Engineer: The target is an acyl-CoA thioester hydrolase from Pseudomonadota: MPQAPNWDRPAPFTMDFSVNSSHIDGIGHVNNAVYVDWCQQAGWSHSLALDLNLEDYRRLDAAMVIRRADYDYILSAYVGQECVMGTWLTASDGKLIMERQFQLQRKIDGKTLLRATWQLVSVRMSNGKPRRMPPEFIHRYGQAVVSTPQQF

The starting binder is a nanobody, numbered sequentially along its chain: QVQLQESGGGLVQAGGSLRLSCATSTHNLDLYVMAWFRQAPGKEREFVAVLWGNGIVTDYANSVKNRFTISRDNAKNTVYLQMNSLKPEDTAVYYCAAQKSGKSPFFFLQFDNWGQGTQVTVSS

Predicted complex (target, then binder):
Amino acid sequence: MPQAPNWDRPAPFTMDFSVNSSHIDGIGHVNNAVYVDWCQQAGWSHSLALDLNLEDYRRLDAAMVIRRADYDYILSAYVGQECVMGTWLTASDGKLIMERQFQLQRKIDGKTLLRATWQLVSVRMSNGKPRRMPPEFIHRYGQAVVSTPQQF
Amino acid sequence: QVQLQESGGGLVQAGGSLRLSCATSTHNLDLYVMAWFRQAPGKEREFVAVLWGNGIVTDYANSVKNRFTISRDNAKNTVYLQMNSLKPEDTAVYYCAAQKSGKSPFFFLQFDNWGQGTQVTVSS
């Protein structure tokens, strides 16, 4: 029987994914690169839901980019399985750094397939160099942080 | 490195439609972020539309939102740009671009594979 998602944190932004044959490596398991791509799609979709799209990034000459990423591959997925990715912004310093977490669950049994953490840095889109978050990033992303920001 | 070939450009009257195609050399579009850019004479290349590998996540430049649609056909390994309600301001060379997924999350301007472009001319 399907089970309700058991999320690590309340109120994730969620995105559904179906495993199909294009996702499978030669051994018959989902290629780990597919999970990395799903994290990126979920993170991007979350930014869109916060009204920050590519034209906004260009206008502000700012983007949040990965400085470090940790992926913990817990269980394999197979063709025909339905999955849900949950993601949270878990911290923002309102200046340069944000953190984001991911949890991928299989819908039929509620098992966690992957956990991931990103450390994100604000950069100038035109040259890739660090820059302070524009006020719009502070406002839009800051409203989405699941836990109350803590002093660093 | 994926190879990209655009087609479908041409001359069209304002208010008309065109569909651009980007044939790709990959056998798995799910591994790529695909995009369309355009460049008018004397202007910098500008973003038009982007599509993530699962075909669900898209984004558009504000100037083309609700008029242009990016899509794909996995069986043909081809990406499309449907352009409706064309305006003279849409006149440009249109380029297909690709980036392998996982290379630049949240940083969408670092496409490393480009087609040669197809000319779209919209007459008034």

How does it sit?

Analyst: All structures and binding effects here are computer predictions, not laboratory measurements. In CDR1, Asp30 hydrogen-bonds to the target's Ser22 and His23. In CDR2, Trp52 and Asn54 meet the target's helical Gln41, and Asp59 bonds to the backbone of target Leu54. CDR3 reaches target Asp37, Trp44 and Met125, among others. Each variant is compared with its parent, the best design so far.

Engineer: Should Val57 to Leu with Leu109 to Phe count as a predicted gain in binding?

Analyst: Yes, it gains, and becomes the parent. Val57 touches target Met15, whereas the longer leucine lies along the target helix at Gln41, Trp44, Ser45 and Leu48. In CDR3, Phe109 gives up leucine's contact with target Met125. Burying more of the helix is the likelier benefit, though the edits come together.

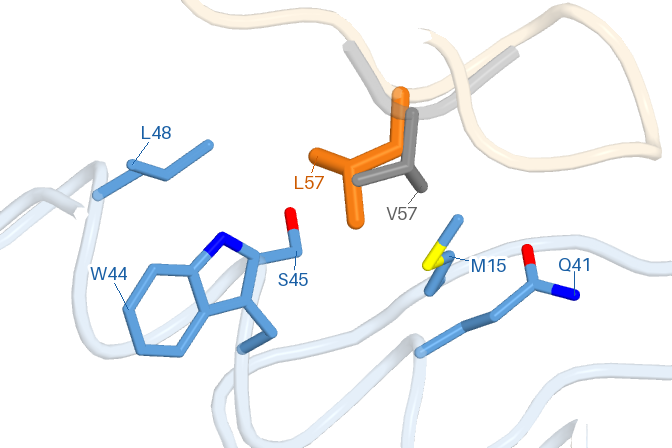
Val57 to Leu beside target Met15, Gln41, Trp44, Ser45 and Leu48, with the old side chain gray, the new one orange and target residues blue. Here and below, any dashes link polar atoms that lie close in one sampled model; the text goes by what most predictions agree on, which may be fewer bonds.

Engineer: Does the variant with Asn54 to Gly and Ser101 to Thr retain less predicted affinity than the parent?

Analyst: Yes, far less, with no reliable placement on the target. Glycine cannot reproduce Asn54's side-chain hydrogen bond to target Gln41, and branched threonine may crowd target Asp37, where Ser101 rests. Either could be responsible.

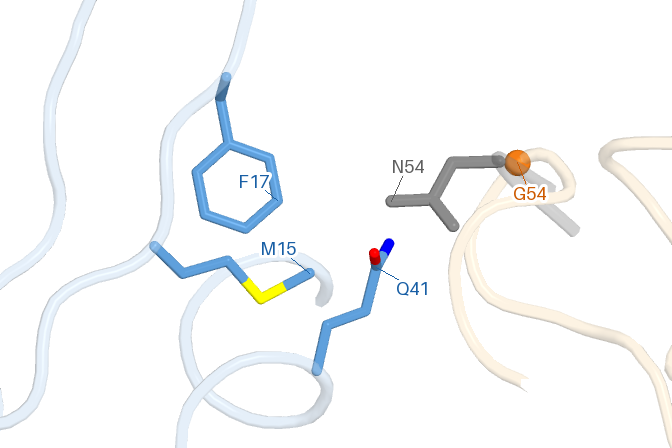
Asn54 to Gly, with target Met15, Phe17 and Gln41.

Engineer: Might Ile56 to Phe with Phe109 to Asn be expected to bind more poorly?

Analyst: Yes, much poorer binding is expected, and the pose becomes uncertain. Ile56 leans on Met15 in a target strand, where a rigid ring may not fit. Phe109 has no lasting target contact in the parent, so any cost there is unexplained.

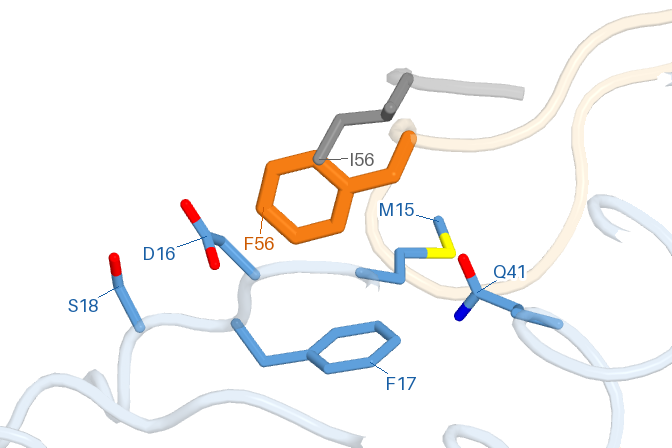
Ile56 to Phe near target Met15, Phe17 and Gln41.

Engineer: Are Leu57 to Gly and Phe107 to Leu, together, predicted to raise affinity?

Analyst: No, they reduce it sharply, leaving no dependable pose. Phe107 only grazes target Met125, while glycine removes the whole side chain covering target Trp44 and its neighbours. I suspect that lost packing matters more.

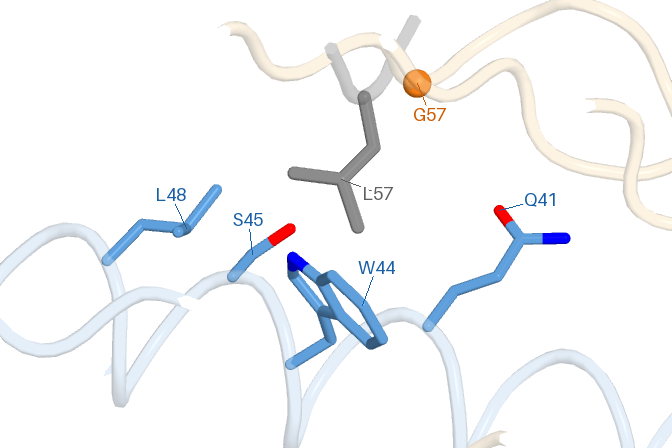
Leu57 to Gly, with target Gln41, Trp44, Ser45 and Leu48.

Engineer: How do Asp30 to Tyr and Thr58 to Phe affect the computed favourability of binding?

Analyst: It goes down. Tyr30 trades aspartate's hydrogen bond with target Ser22 for one with Asn20, and lies against both of those and His23. Position 58 just brushes target Leu48 either way. The broader contact doesn't explain the decline; perhaps a compact carboxylate suits this polar patch better.

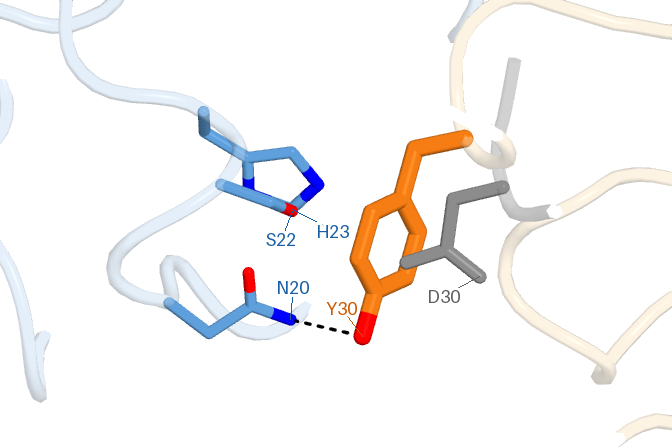
Asp30 to Tyr beside target Asn20, Ser22 and His23.

Engineer: Would dropping the variant with Trp52 to Lys and Ile56 to Gln mean missing a better binder?

Analyst: No, predicted binding falls steeply, and no convincing complex forms. In the parent, Trp52 rests against target Gln41 and Trp44, and Ile56 against target Met15. Flexible polar chains probably replace those hydrophobic surfaces poorly, since burying them costs hydration.

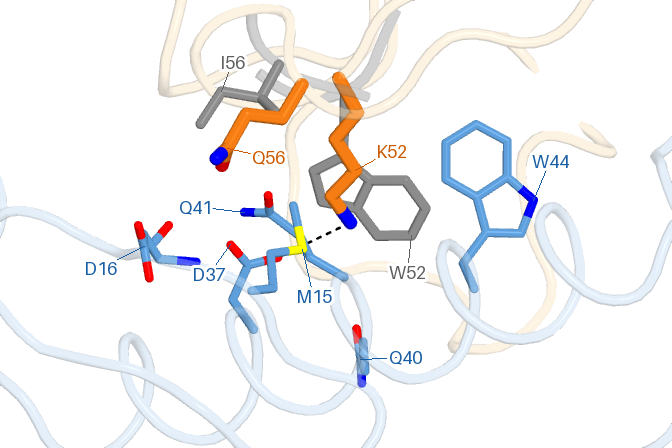
Trp52 to Lys and Ile56 to Gln, with target Met15, Gln41 and Trp44.

Engineer: Should Gly53 to Ser with Asn54 to Thr be considered a gain-of-binding variant?

Analyst: Yes, the predicted gain is large, and this is the new parent. Gly53 has no steady partner, but serine hydrogen-bonds to target Asp37 and Gln41. Thr54 keeps a bond to Gln41 and adds packing against it and target Phe17. Small hydroxyl side chains seem well matched to these polar groups, with threonine's methyl offering nonpolar surface too. Elsewhere, binder Asn62 gains a bond to target Asn53, and binder Pro105 leaves target Ile66.

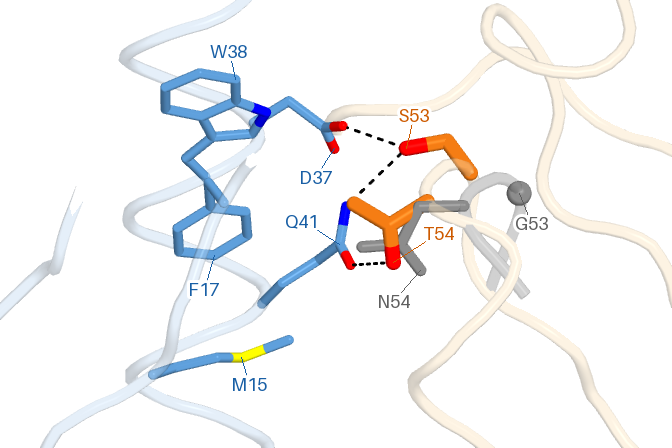
Gly53 to Ser and Asn54 to Thr, with target Phe17, Asp37 and Gln41.

Engineer: With Asp30 to Thr, Trp52 to Arg and Asp59 to Gln, is less affinity retained?

Analyst: Yes, far less is predicted, with no trustworthy pose. Three contacts are at stake: Asp30's bonds to target Asn20 and Ser22, Trp52's packing, and Asp59's bond to the backbone of target Leu54. Arginine, like lysine, may be a poor stand-in for tryptophan's broad ring, but neither is tried alone.

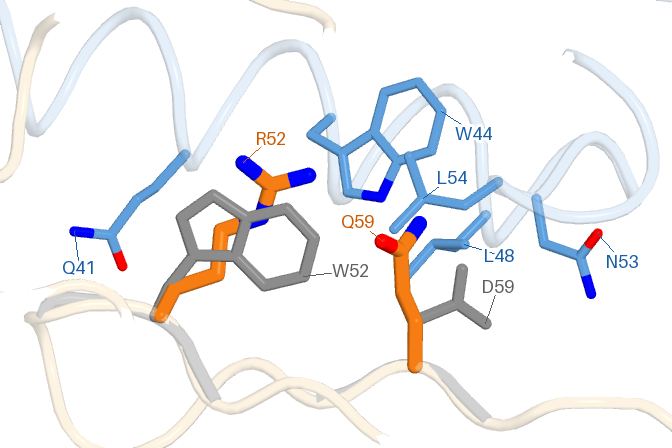
Trp52 to Arg and Asp59 to Gln laid onto the parent's pose, near target Gln41, Trp44 and Leu54.

Engineer: Might Asp30 to Gly with Leu57 to Gly be expected to weaken binding?

Analyst: Yes, it should be much weaker, and the binder has no clear position. One glycine removes the carboxylate serving target Asn20 and Ser22; the other uncovers the target helix around Trp44. Both may also loosen the backbone.

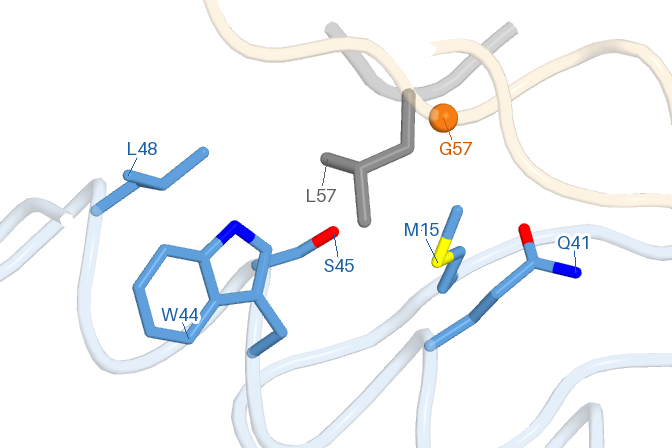
Leu57 to Gly beside target Gln41, Trp44 and Ser45.

Engineer: Is the combination of Val33 to Thr, Ser101 to Ala and Pro105 to Asp a gain in affinity?

Analyst: Yes, predicted affinity improves, and all three carry forward. Ala101 settles against target Asp37, which serine only skims in the parent, so a small methyl may fit more snugly. Positions 33 and 105 lack steady target contacts before and after, leaving their contribution unexplained.

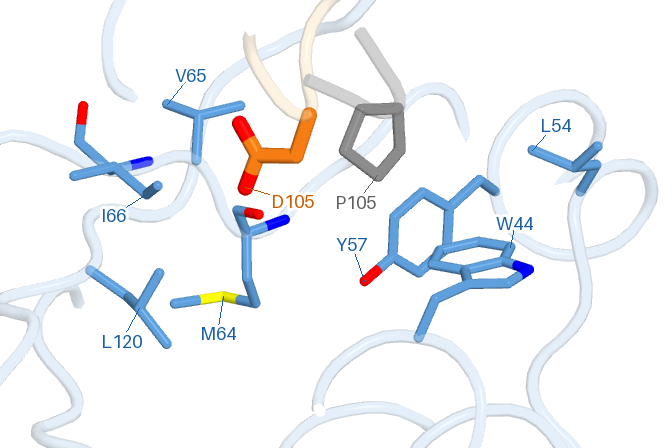
Pro105 to Asp, with target Trp44, Tyr57, Val65 and Ile66.

Engineer: What happens to the favourability of binding with Lys103 to His, Ser104 to Asn and Asp105 to Leu?

Analyst: It goes down in the prediction. His103 loses the backbone hydrogen bond Lys103 makes to target Gln40. Position 104 still only grazes Gln40, and 105 remains without a partner. Binder Asp59 picks up target Asn53, but Phe109 loses the contact it has by now with target Arg58. A change in CDR3's shape could account for both losses.

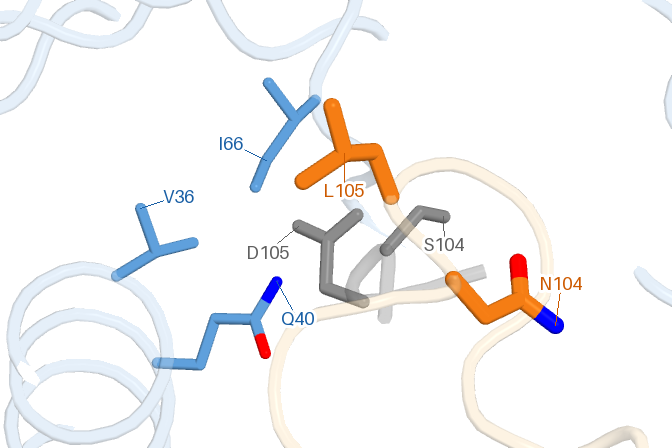
Ser104 to Asn and Asp105 to Leu, with the parent laid onto the new pose, near target Val36, Gln40 and Ile66.

Engineer: If I drop the variant with Asp30 to Thr and Thr54 to Tyr, do I miss a better binder?

Analyst: No, modelled binding declines greatly. Thr30 loses the bonds to target Asn20 and Ser22, and Tyr54 leaves target Phe17 and Gln41 for Asp37. The pose shifts, costing binder Ser53 its bond to Gln41, Gly102 its backbone bond to Asp37, and Asp59 its packing against target Leu54. Tyrosine may be too bulky for threonine's niche.

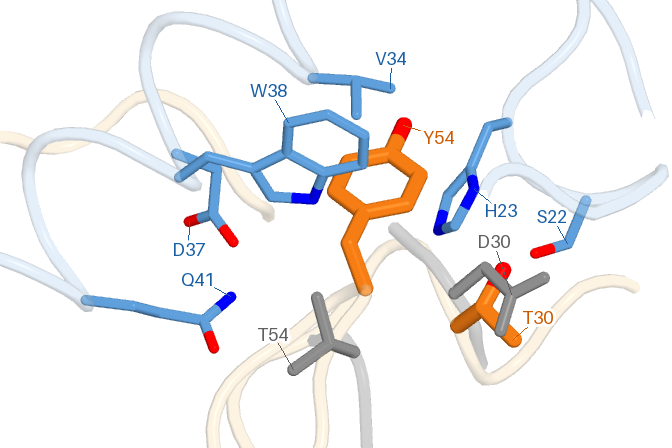
Asp30 to Thr and Thr54 to Tyr, with the parent laid onto the new pose, near target Ser22, Asp37 and Gln41.

Engineer: Should Val50 to Asp with Ser53 to Asn count as gaining binding?

Analyst: No, it is predicted to lose a great deal, with no settled pose. Val50 lightly touches target Leu54, an unwelcoming neighbour for a charge. Asparagine can hydrogen-bond, but may be too long to bridge target Asp37 and Gln41 as serine does.

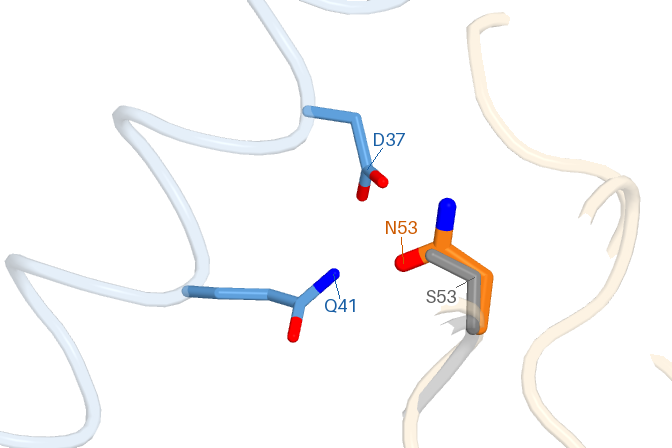
Ser53 to Asn laid onto the parent's pose, with target Asp37 and Gln41.

Engineer: Does the variant with Asp30 to Ile and Leu57 to Asp hold less affinity than the parent?

Analyst: Yes, far less is expected, and its placement is unresolved. Isoleucine's side chain cannot hydrogen-bond to target Asn20 or Ser22, while aspartate would bring a charge against target Trp44. Each edit appears to reverse the chemistry its site prefers.

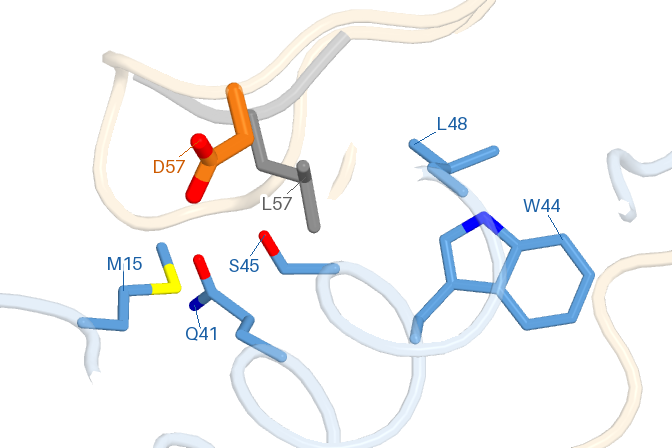
Leu57 to Asp laid onto the parent's pose, beside target Gln41, Trp44 and Ser45.

Engineer: Might Ser104 to Val, Phe108 to Leu and Gln110 to Pro be expected to bind more poorly?

Analyst: No, binding should be similar, so the parent stays. Leu108 keeps phenylalanine's contact with target Met125, Val104 moves from the edge of target Gln40 to Ile66, and position 110 stays unengaged. Binder Phe107 gains target Val65, while Ala101 and Phe109 lose target Asp37 and Arg58. These exchanges may simply cancel.

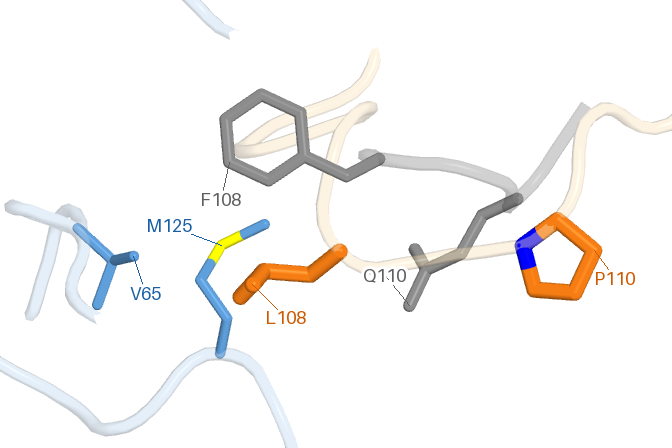
Phe108 to Leu and Gln110 to Pro, with the parent laid onto the new pose, near target Val65 and Met125.

Engineer: Which design is best overall?

Analyst: The one carrying Val33 to Thr, Gly53 to Ser, Asn54 to Thr, Val57 to Leu, Ser101 to Ala, Pro105 to Asp and Leu109 to Phe. It has a confidently modelled interface and is predicted to bind far better than the start: QVQLQESGGGLVQAGGSLRLSCATSTHNLDLYTMAWFRQAPGKEREFVAVLWSTGILTDYANSVKNRFTISRDNAKNTVYLQMNSLKPEDTAVYYCAAQKAGKSDFFFFQFDNWGQGTQVTVSS

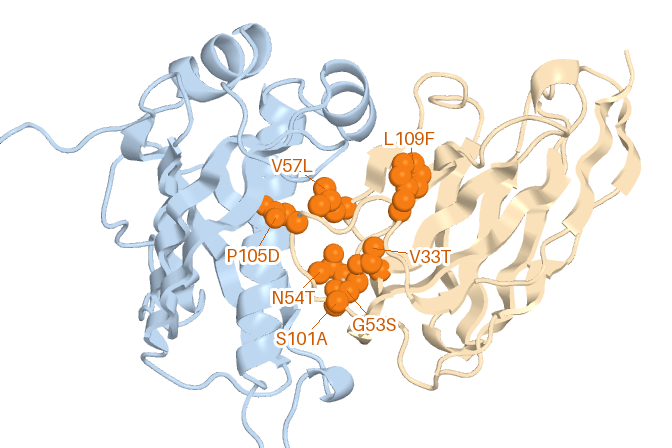
The final complex, with the target pale blue, the binder pale orange and side chains that differ from the start as orange spheres.

Engineer: So what does this target want from a binder?

Analyst: The predictions favor a close CDR2 fit along the target helix from Asp37 to Ser45. That means small hydroxyl side chains at binder positions 53 and 54 for target Asp37 and Gln41, with Trp52 and Leu57 covering target Trp44. On the flanks, they favor Asp30 bonding to target Asn20 and Ser22, and Asp59 to the backbone of target Leu54. In CDR3, they favor a small residue at 101, backbone bonds from 102 and 103 to target Asp37 and Gln40, and phenylalanine or leucine at 108 against target Met125.

Because edits come in groups, individual blame is inferred. Still, the predictions argue against charges at 50, 52 or 57, glycine at 54 or 57, larger side chains at 53 or 54, and replacing Asp30 or Ile56.